Reshaping a nanobody against a DUF1905 protein

The target, a DUF1905 domain-containing protein from Agreia bicolorata: MKPVIFDAQLYSLPSTNAWVFVSLPLDASDEIRERTSVPRPGFGSVYVTATIGSTTWTTSIFPESGGGPYVLPVKKTVRSAEGIAVGDTATVTVEIDLSRY

The starting nanobody: QVQLVESGGGSVQAGGSLRLSCAASGYSLEDYAIGWFRQAPGKEREGVAALRPFLGRSYYADSVKGRFTVSLDNAKNTVYLQMNSLKPEDTALYYCAAVDPLRPVGFKPSDWDYWGQGTQVTVSA

Predicted complex (target, then binder):
Amino acid sequence: MKPVIFDAQLYSLPSTNAWVFVSLPLDASDEIRERTSVPRPGFGSVYVTATIGSTTWTTSIFPESGGGPYVLPVKKTVRSAEGIAVGDTATVTVEIDLSRY
Amino acid sequence: QVQLVESGGGSVQAGGSLRLSCAASGYSLEDYAIGWFRQAPGKEREGVAALRPFLGRSYYADSVKGRFTVSLDNAKNTVYLQMNSLKPEDTALYYCAAVDPLRPVGFKPSDWDYWGQGTQVTVSA
């Protein structure tokens, strides 16, 4: 699958302490959902490689209820390395190794 | 290494309620995905409920939806499974499990890294 490249604003959820996210575009989320639909019960989460600026790390993206955009956690080490915080916009690259699915 | 200890099991008549606890030491459970599994004699271990605290999301097997509720008490570092309207079919050894919250896991037991010893729930007719 081609890398997904998008701009997104960093945000936090009211129910969490210190967790920060970006949302993937809906059309990219729909394509990812279709390409990772091999029956594998993971509550719909997908293993990815993410890049912001010069920082690349492995993580997962998580679906919203009802088939909305995936969300990507942006951990503190990445935010510190790239000098970004809640409210900032970042250019994000997400890559999926489809051989896992 | 995360150590998990379940408690709160026991015997109850059908229609009754029990609350199971899963306490951890050494690690904060809000930083994990936490699951409840059960195994009846002669059957495979099956997922019952799961919680991803960092997303505020919970997941349930169809057989327990509307009857069981999973929750986390951060102050006590304890996950609960509230089991209402219990049926004899709920009789099993109940296990708490935990795994890195960023792994794409579901109710497949082999995907979970840390396990408790289990607590017995027996529901009589």

The site spans strands and loops. On the target, Trp19, Phe21, Phe62 and Pro73 offer a hydrophobic surface, while a loop from Arg40 to Ser45 presents Phe43, with Tyr47 just beyond. The nanobody approaches with its binding loops CDR2 and CDR3. Numbering is sequential along each chain, and every replacement is in the nanobody. All structures and outcomes here are model predictions, with no experiment behind them.

What happens with Tyr59 to Leu, Gly106 to Ser and Phe107 to Trp? The mutant ranks far worse than the start and has no reliable pose. Tyr59 in CDR2 and Phe107 in CDR3 originally pack against the target's Phe43, which Gly106 grazes. Changing both aromatic partners may spoil that fit.

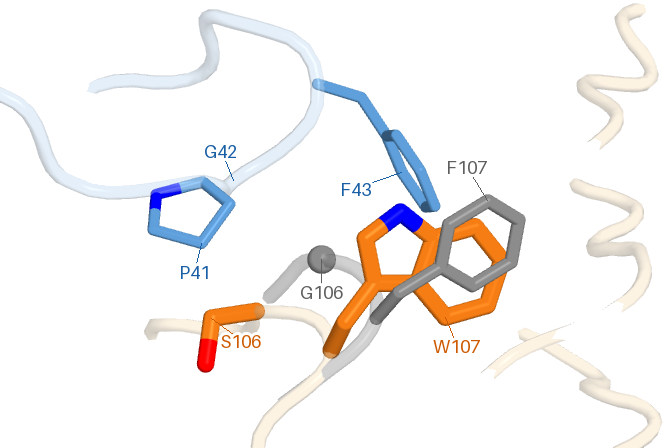
Phe107 to Trp and Gly106 to Ser, overlaid on the earlier pose near target Pro41, Gly42 and Phe43, with old side chains gray, new ones orange and the target blue. Dashes in these pictures mark polar contacts in a single prediction; a bond that most other predictions lack is treated as absent in the text.

How about Phe54 to Trp, Tyr59 to Lys and Pro104 to Met? This also ranks far worse, with no dependable placement. The replacements disturb three contacts at once: Phe54 with target Trp19, Phe21 and Phe62, Tyr59 with target Phe43, and Pro104 with target Ser45 and Tyr47.

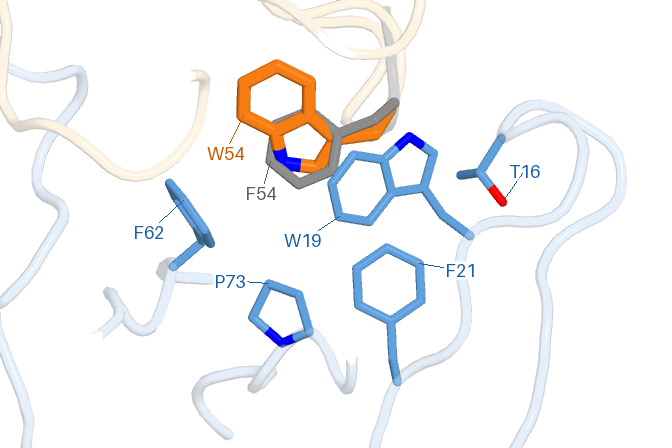
Phe54 to Trp beside target Trp19, Phe21 and Phe62.

What do Tyr59 to Trp, Pro104 to Arg and Phe107 to Met do? The ranking is far worse, and the pose is uncertain. Both rings that lay against target Phe43 change, and Arg104 may bring an unwelcome positive charge near target Arg40.

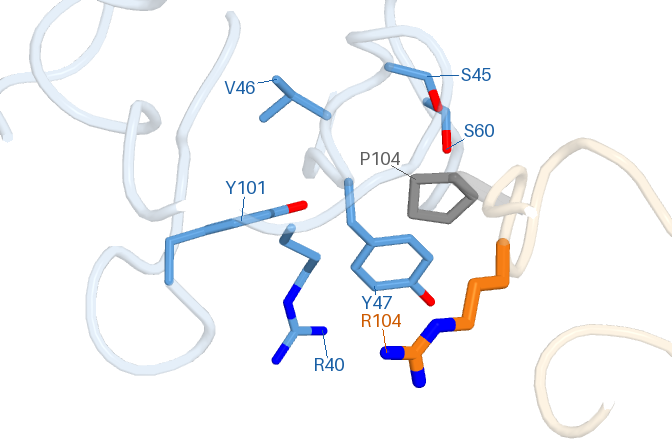
Pro104 to Arg, overlaid on the earlier pose near target Arg40, Ser45 and Tyr47.

And Pro53 to Ser with Tyr59 to Arg? The pair ranks far worse and finds no convincing pose. Pro53 only brushes target Thr16, so losing the tyrosine against target Phe43 is the likelier cause, although proline may also help shape CDR2.

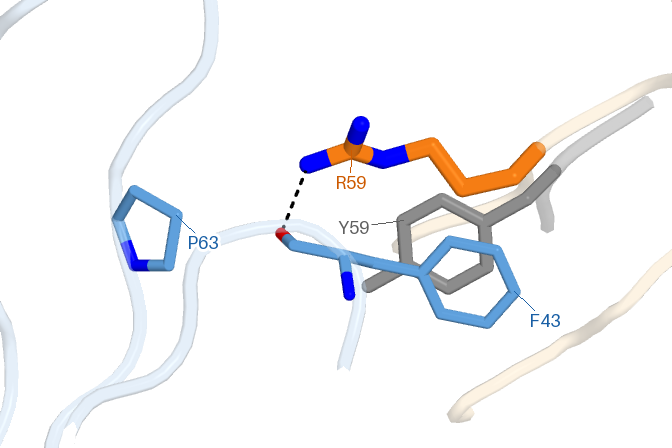
Tyr59 to Arg near target Phe43 and Pro63.

What comes of Phe54 to Met, Pro101 to Ala and Lys108 to Arg? This mutant ranks better and becomes the running best. Met54 keeps the contacts with target Trp19, Phe21 and Phe62 and adds Pro73, perhaps because a flexible chain settles among rings more easily. Ala101 still meets target Trp19, and Arg108 reaches target Pro41, where lysine had no steady partner.

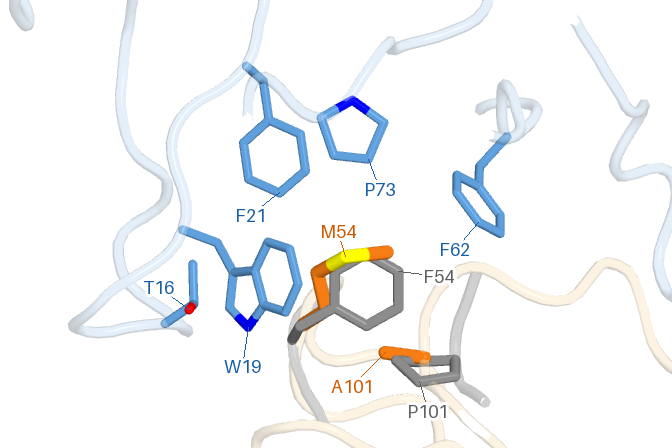
Phe54 to Met and Pro101 to Ala, with target Trp19, Phe21, Phe62 and Pro73.

How do Leu55 to Met, Tyr59 to Ser and Gly106 to Leu fare? They rank far worse than the running best, without a trustworthy pose. Leu55 had rested on target Phe21 and Phe62, and serine is probably too small to cover target Phe43. Five different replacements of Tyr59 have now accompanied an uncertain pose, though none came alone.

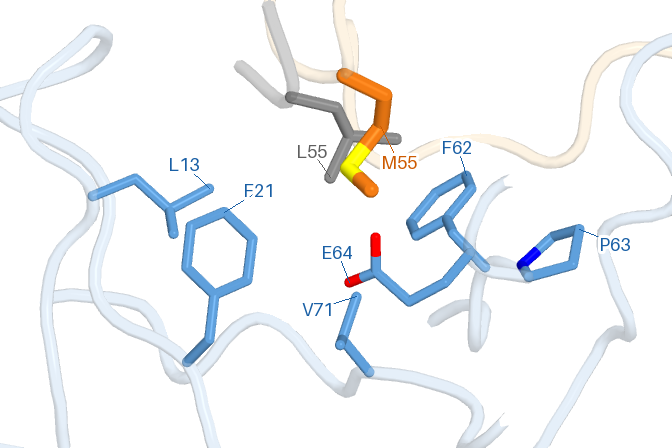
Leu55 to Met near target Phe21, Phe62 and Val71.

What about Pro104 to Asp with Trp112 to Tyr? The result ranks better, and both join the running best. Proline simply packed against target Ser45 and Tyr47. Asp104 keeps that packing and adds a salt bridge to target Arg40 and hydrogen bonds to Ser45 and Tyr47, the latter through backbone. Its neighbor Val105 now packs on target Phe43 and bonds to it backbone to backbone, while Glu30 gains a hydrogen bond to target Thr16. Tyr112 only skims target Phe43, so the aspartate is the likelier contributor.

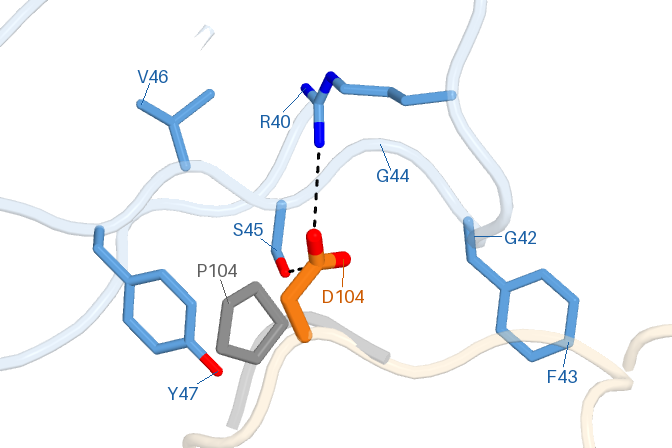
Pro104 to Asp among target Arg40, Ser45 and Tyr47.

Where do Ala50 to Pro, Leu55 to Trp and Arg57 to His lead? To a mutant that ranks far worse. Pro50 still touches target Phe43, but Trp55 leaves target Phe21 and Phe62, perhaps too bulky for the leucine's place. His57 gains backbone hydrogen bonds but gives up arginine's salt bridge to target Glu64. Glu30 also loses its hydrogen bonds to target Thr16 and Trp19.

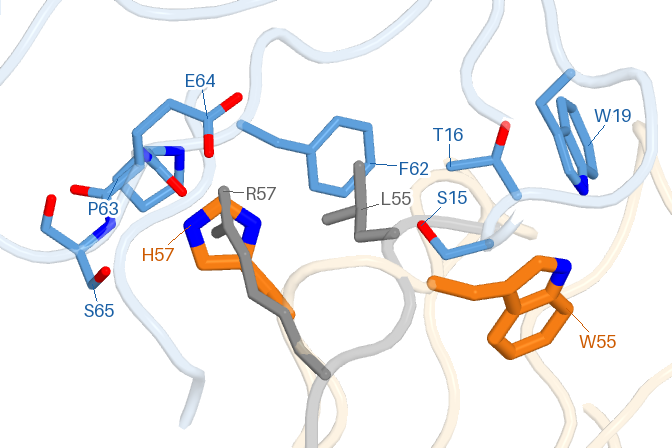
Leu55 to Trp and Arg57 to His, with target Trp19, Phe62, Pro63 and Glu64.

What follows from Met54 to Phe, Asp104 to Asn and Arg108 to Lys? The combination ranks far worse. Asn104 still hydrogen bonds to target Ser45 and Tyr47, but a neutral amide cannot form the salt bridge to Arg40. Phe54 loses target Pro73, Lys108 loses target Pro41, and Val105 releases target Phe43. Charge at 104 plausibly matters, though it is not isolated here.

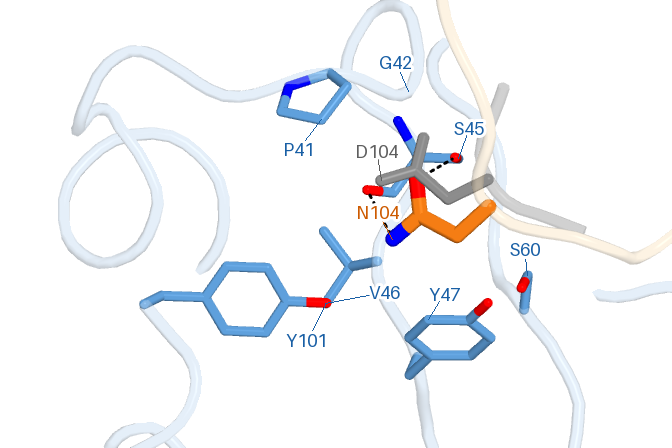
Asp104 to Asn near target Ser45 and Tyr47.

How does the design take Leu55 to Arg, Arg57 to Lys and Val105 to Leu? It ranks far worse. Arg55 and Lys57 both form salt bridges with target Glu64, and Leu105 keeps valine's contacts. However, position 55 loses target Phe62, and Glu30 loses its hydrogen bonds. An extra charge pair apparently does not make up for those losses.

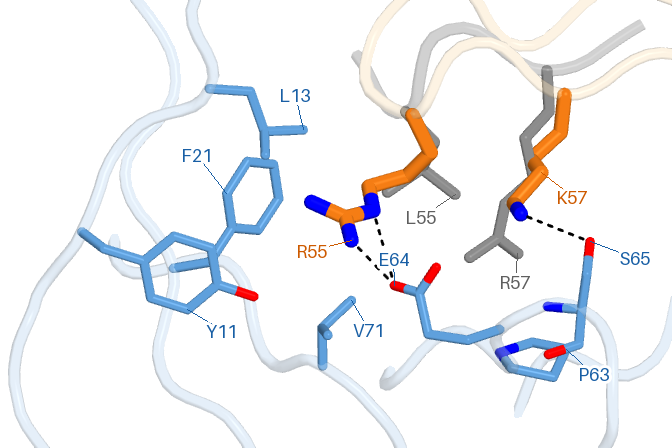
Leu55 to Arg and Arg57 to Lys, with target Phe21, Glu64, Ser65 and Val71.

What if Met54 to Phe is paired with Ala101 to Pro? Restoring these two starting residues ranks worse. Phe54 misses target Phe21 and Pro73, and although Pro101 still touches target Trp19, Leu102 shifts from target Trp19 and Phe62 toward Thr59 and Ser60. So Met54 and Ala101 help as a pair, with their separate shares unknown.

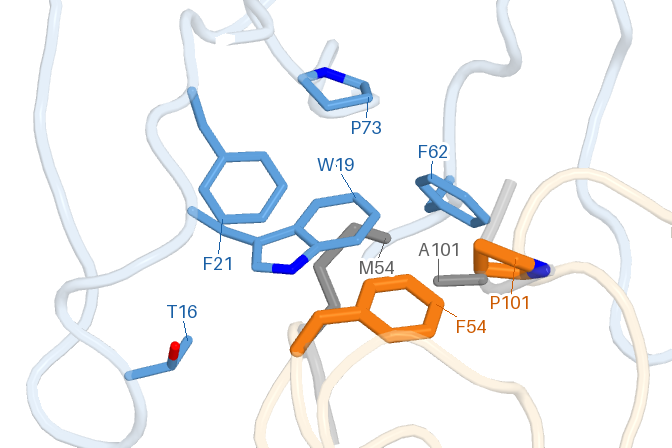
Met54 to Phe and Ala101 to Pro, with target Trp19, Phe21, Phe62 and Pro73.

What is the effect of Leu55 to Ser and Leu102 to Ala? The mutant ranks far worse and cannot be placed with confidence. These leucines approach target Phe62 from CDR2 and CDR3, together also covering Trp19, Phe21 and Pro73. Shortening both probably strips away too much hydrophobic contact.

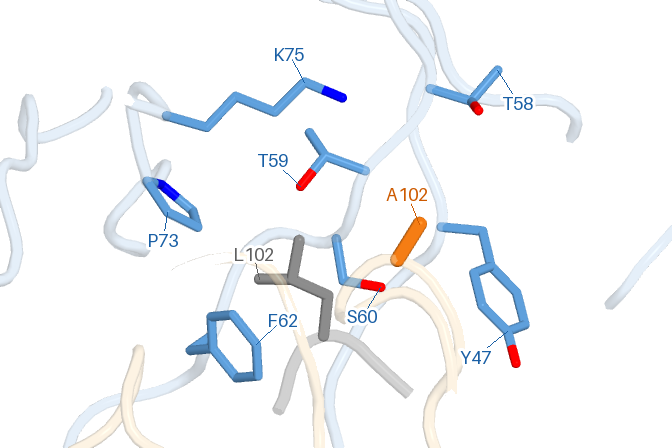
Leu102 to Ala near target Ser60, Phe62 and Pro73.

How about Met54 to Leu, Gly56 to Tyr and Leu102 to Phe? This set ranks far worse. Leu54 and Phe102 keep their predecessors' partners and Tyr56 gains target Thr16, so the direct contacts do not explain it. One clue is that Glu30 loses its bonds to target Thr16 and Trp19, and Ala101 leaves Trp19 too.

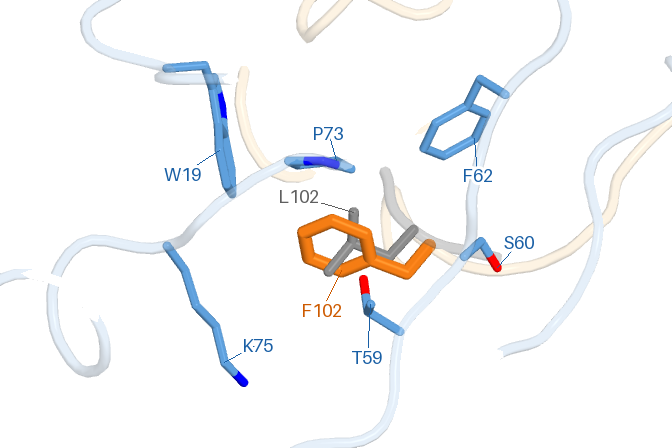
Leu102 to Phe near target Trp19, Phe62 and Pro73.

What do Asp31 to Tyr, Arg57 to Lys and Leu102 to Ile bring? They rank better, and all three enter the running best. In CDR1, Asp31 hardly reached target Trp19, whereas Tyr31 packs against it and Ala18, which Glu30 now touches too. Ile102 trades target Trp19, Phe62 and Pro73 for Thr59, keeping its backbone hydrogen bond to Ser60. Lys57 retains a bond to the backbone of target Pro63 but drops the Glu64 salt bridge. The new CDR1 packing may outweigh these losses.

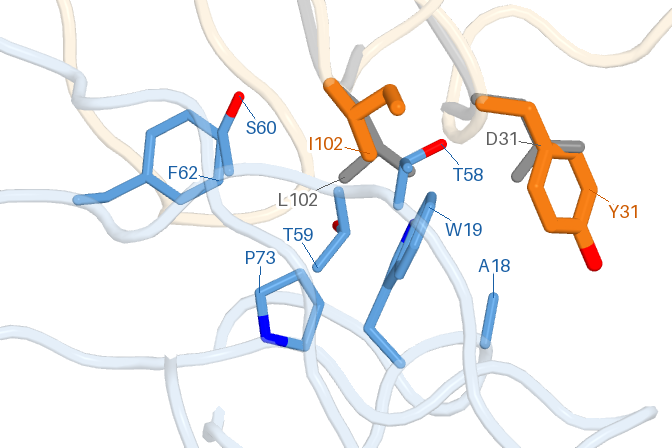
Leu102 to Ile and Asp31 to Tyr, with target Ala18, Trp19, Thr59 and Ser60.

And Met54 to Tyr with Arg103 to Lys? The ranking is far worse. Tyr54 keeps target Trp19 and Phe62 but loses Phe21, Pro73 and a backbone hydrogen bond to Ser15, while Glu30 and Tyr31 leave target Ala18. Position 103 stays marginal with either side chain, which points to a poorly fitting ring at 54.

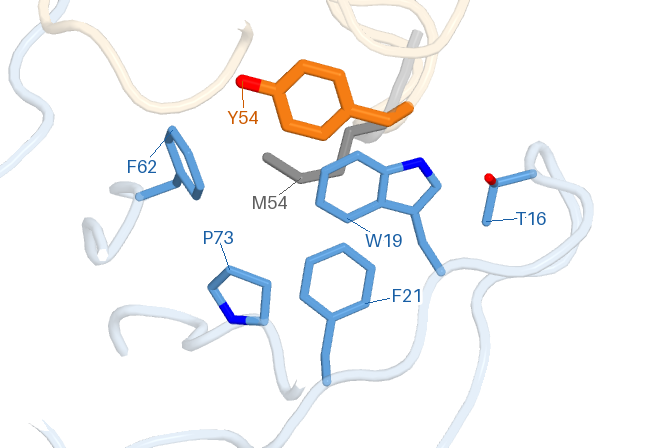
Met54 to Tyr near target Trp19, Phe21, Phe62 and Pro73.

What happens with Met54 to Phe, Lys57 to Arg and Gly106 to Tyr? The mutant ranks far worse, with no credible pose. Phe54 and Arg57 have both appeared in well-defined complexes, so suspicion falls on Tyr106, which may crowd target Gly42 and Phe43 where glycine just fitted.

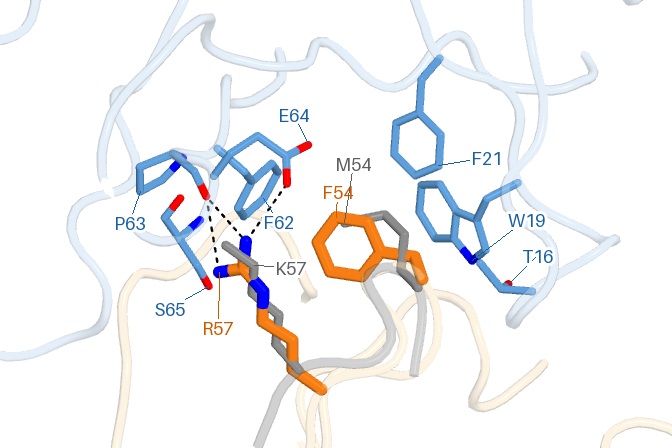
Met54 to Phe and Lys57 to Arg, with target Trp19, Phe62, Pro63 and Glu64.

The best design overall carries Tyr31, Met54, Lys57, Ala101, Ile102, Asp104, Arg108 and Tyr112. It ranks far better than the start and has a confidently predicted interface.

Its sequence: QVQLVESGGGSVQAGGSLRLSCAASGYSLEYYAIGWFRQAPGKEREGVAALRPMLGKSYYADSVKGRFTVSLDNAKNTVYLQMNSLKPEDTALYYCAAVDAIRDVGFRPSDYDYWGQGTQVTVSA

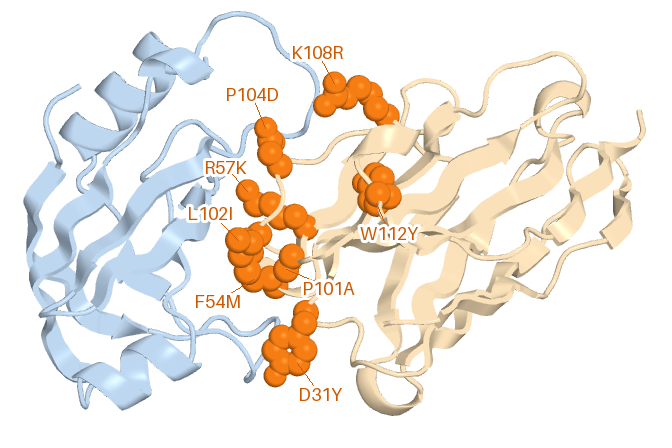
The final complex, with the target pale blue, the nanobody pale orange and side chains that differ from the start as orange spheres.

What does this target want? Most replacements were tried in groups, so the preferences are inferred. On the target's hydrophobic surface around Trp19, Phe21 and Phe62, the predictions favor flexible methionine at nanobody position 54, leucine at 55, small alanine at 101 and tyrosine at 31. Position 102 suits a branched aliphatic residue that keeps the backbone bond to target Ser60. Around target Phe43, they favor the rings of Tyr59 and Phe107, supported by Ala50 and Val105, with Arg108 against target Pro41. Position 104 calls for aspartate, whose negative charge complements target Arg40.

The predictions argue against replacing Tyr59, putting rings at 54, placing bulky or polar residues at 55, enlarging Gly106, or disturbing the backbone bond between Glu30 and target Trp19. A salt bridge to target Glu64 appears dispensable.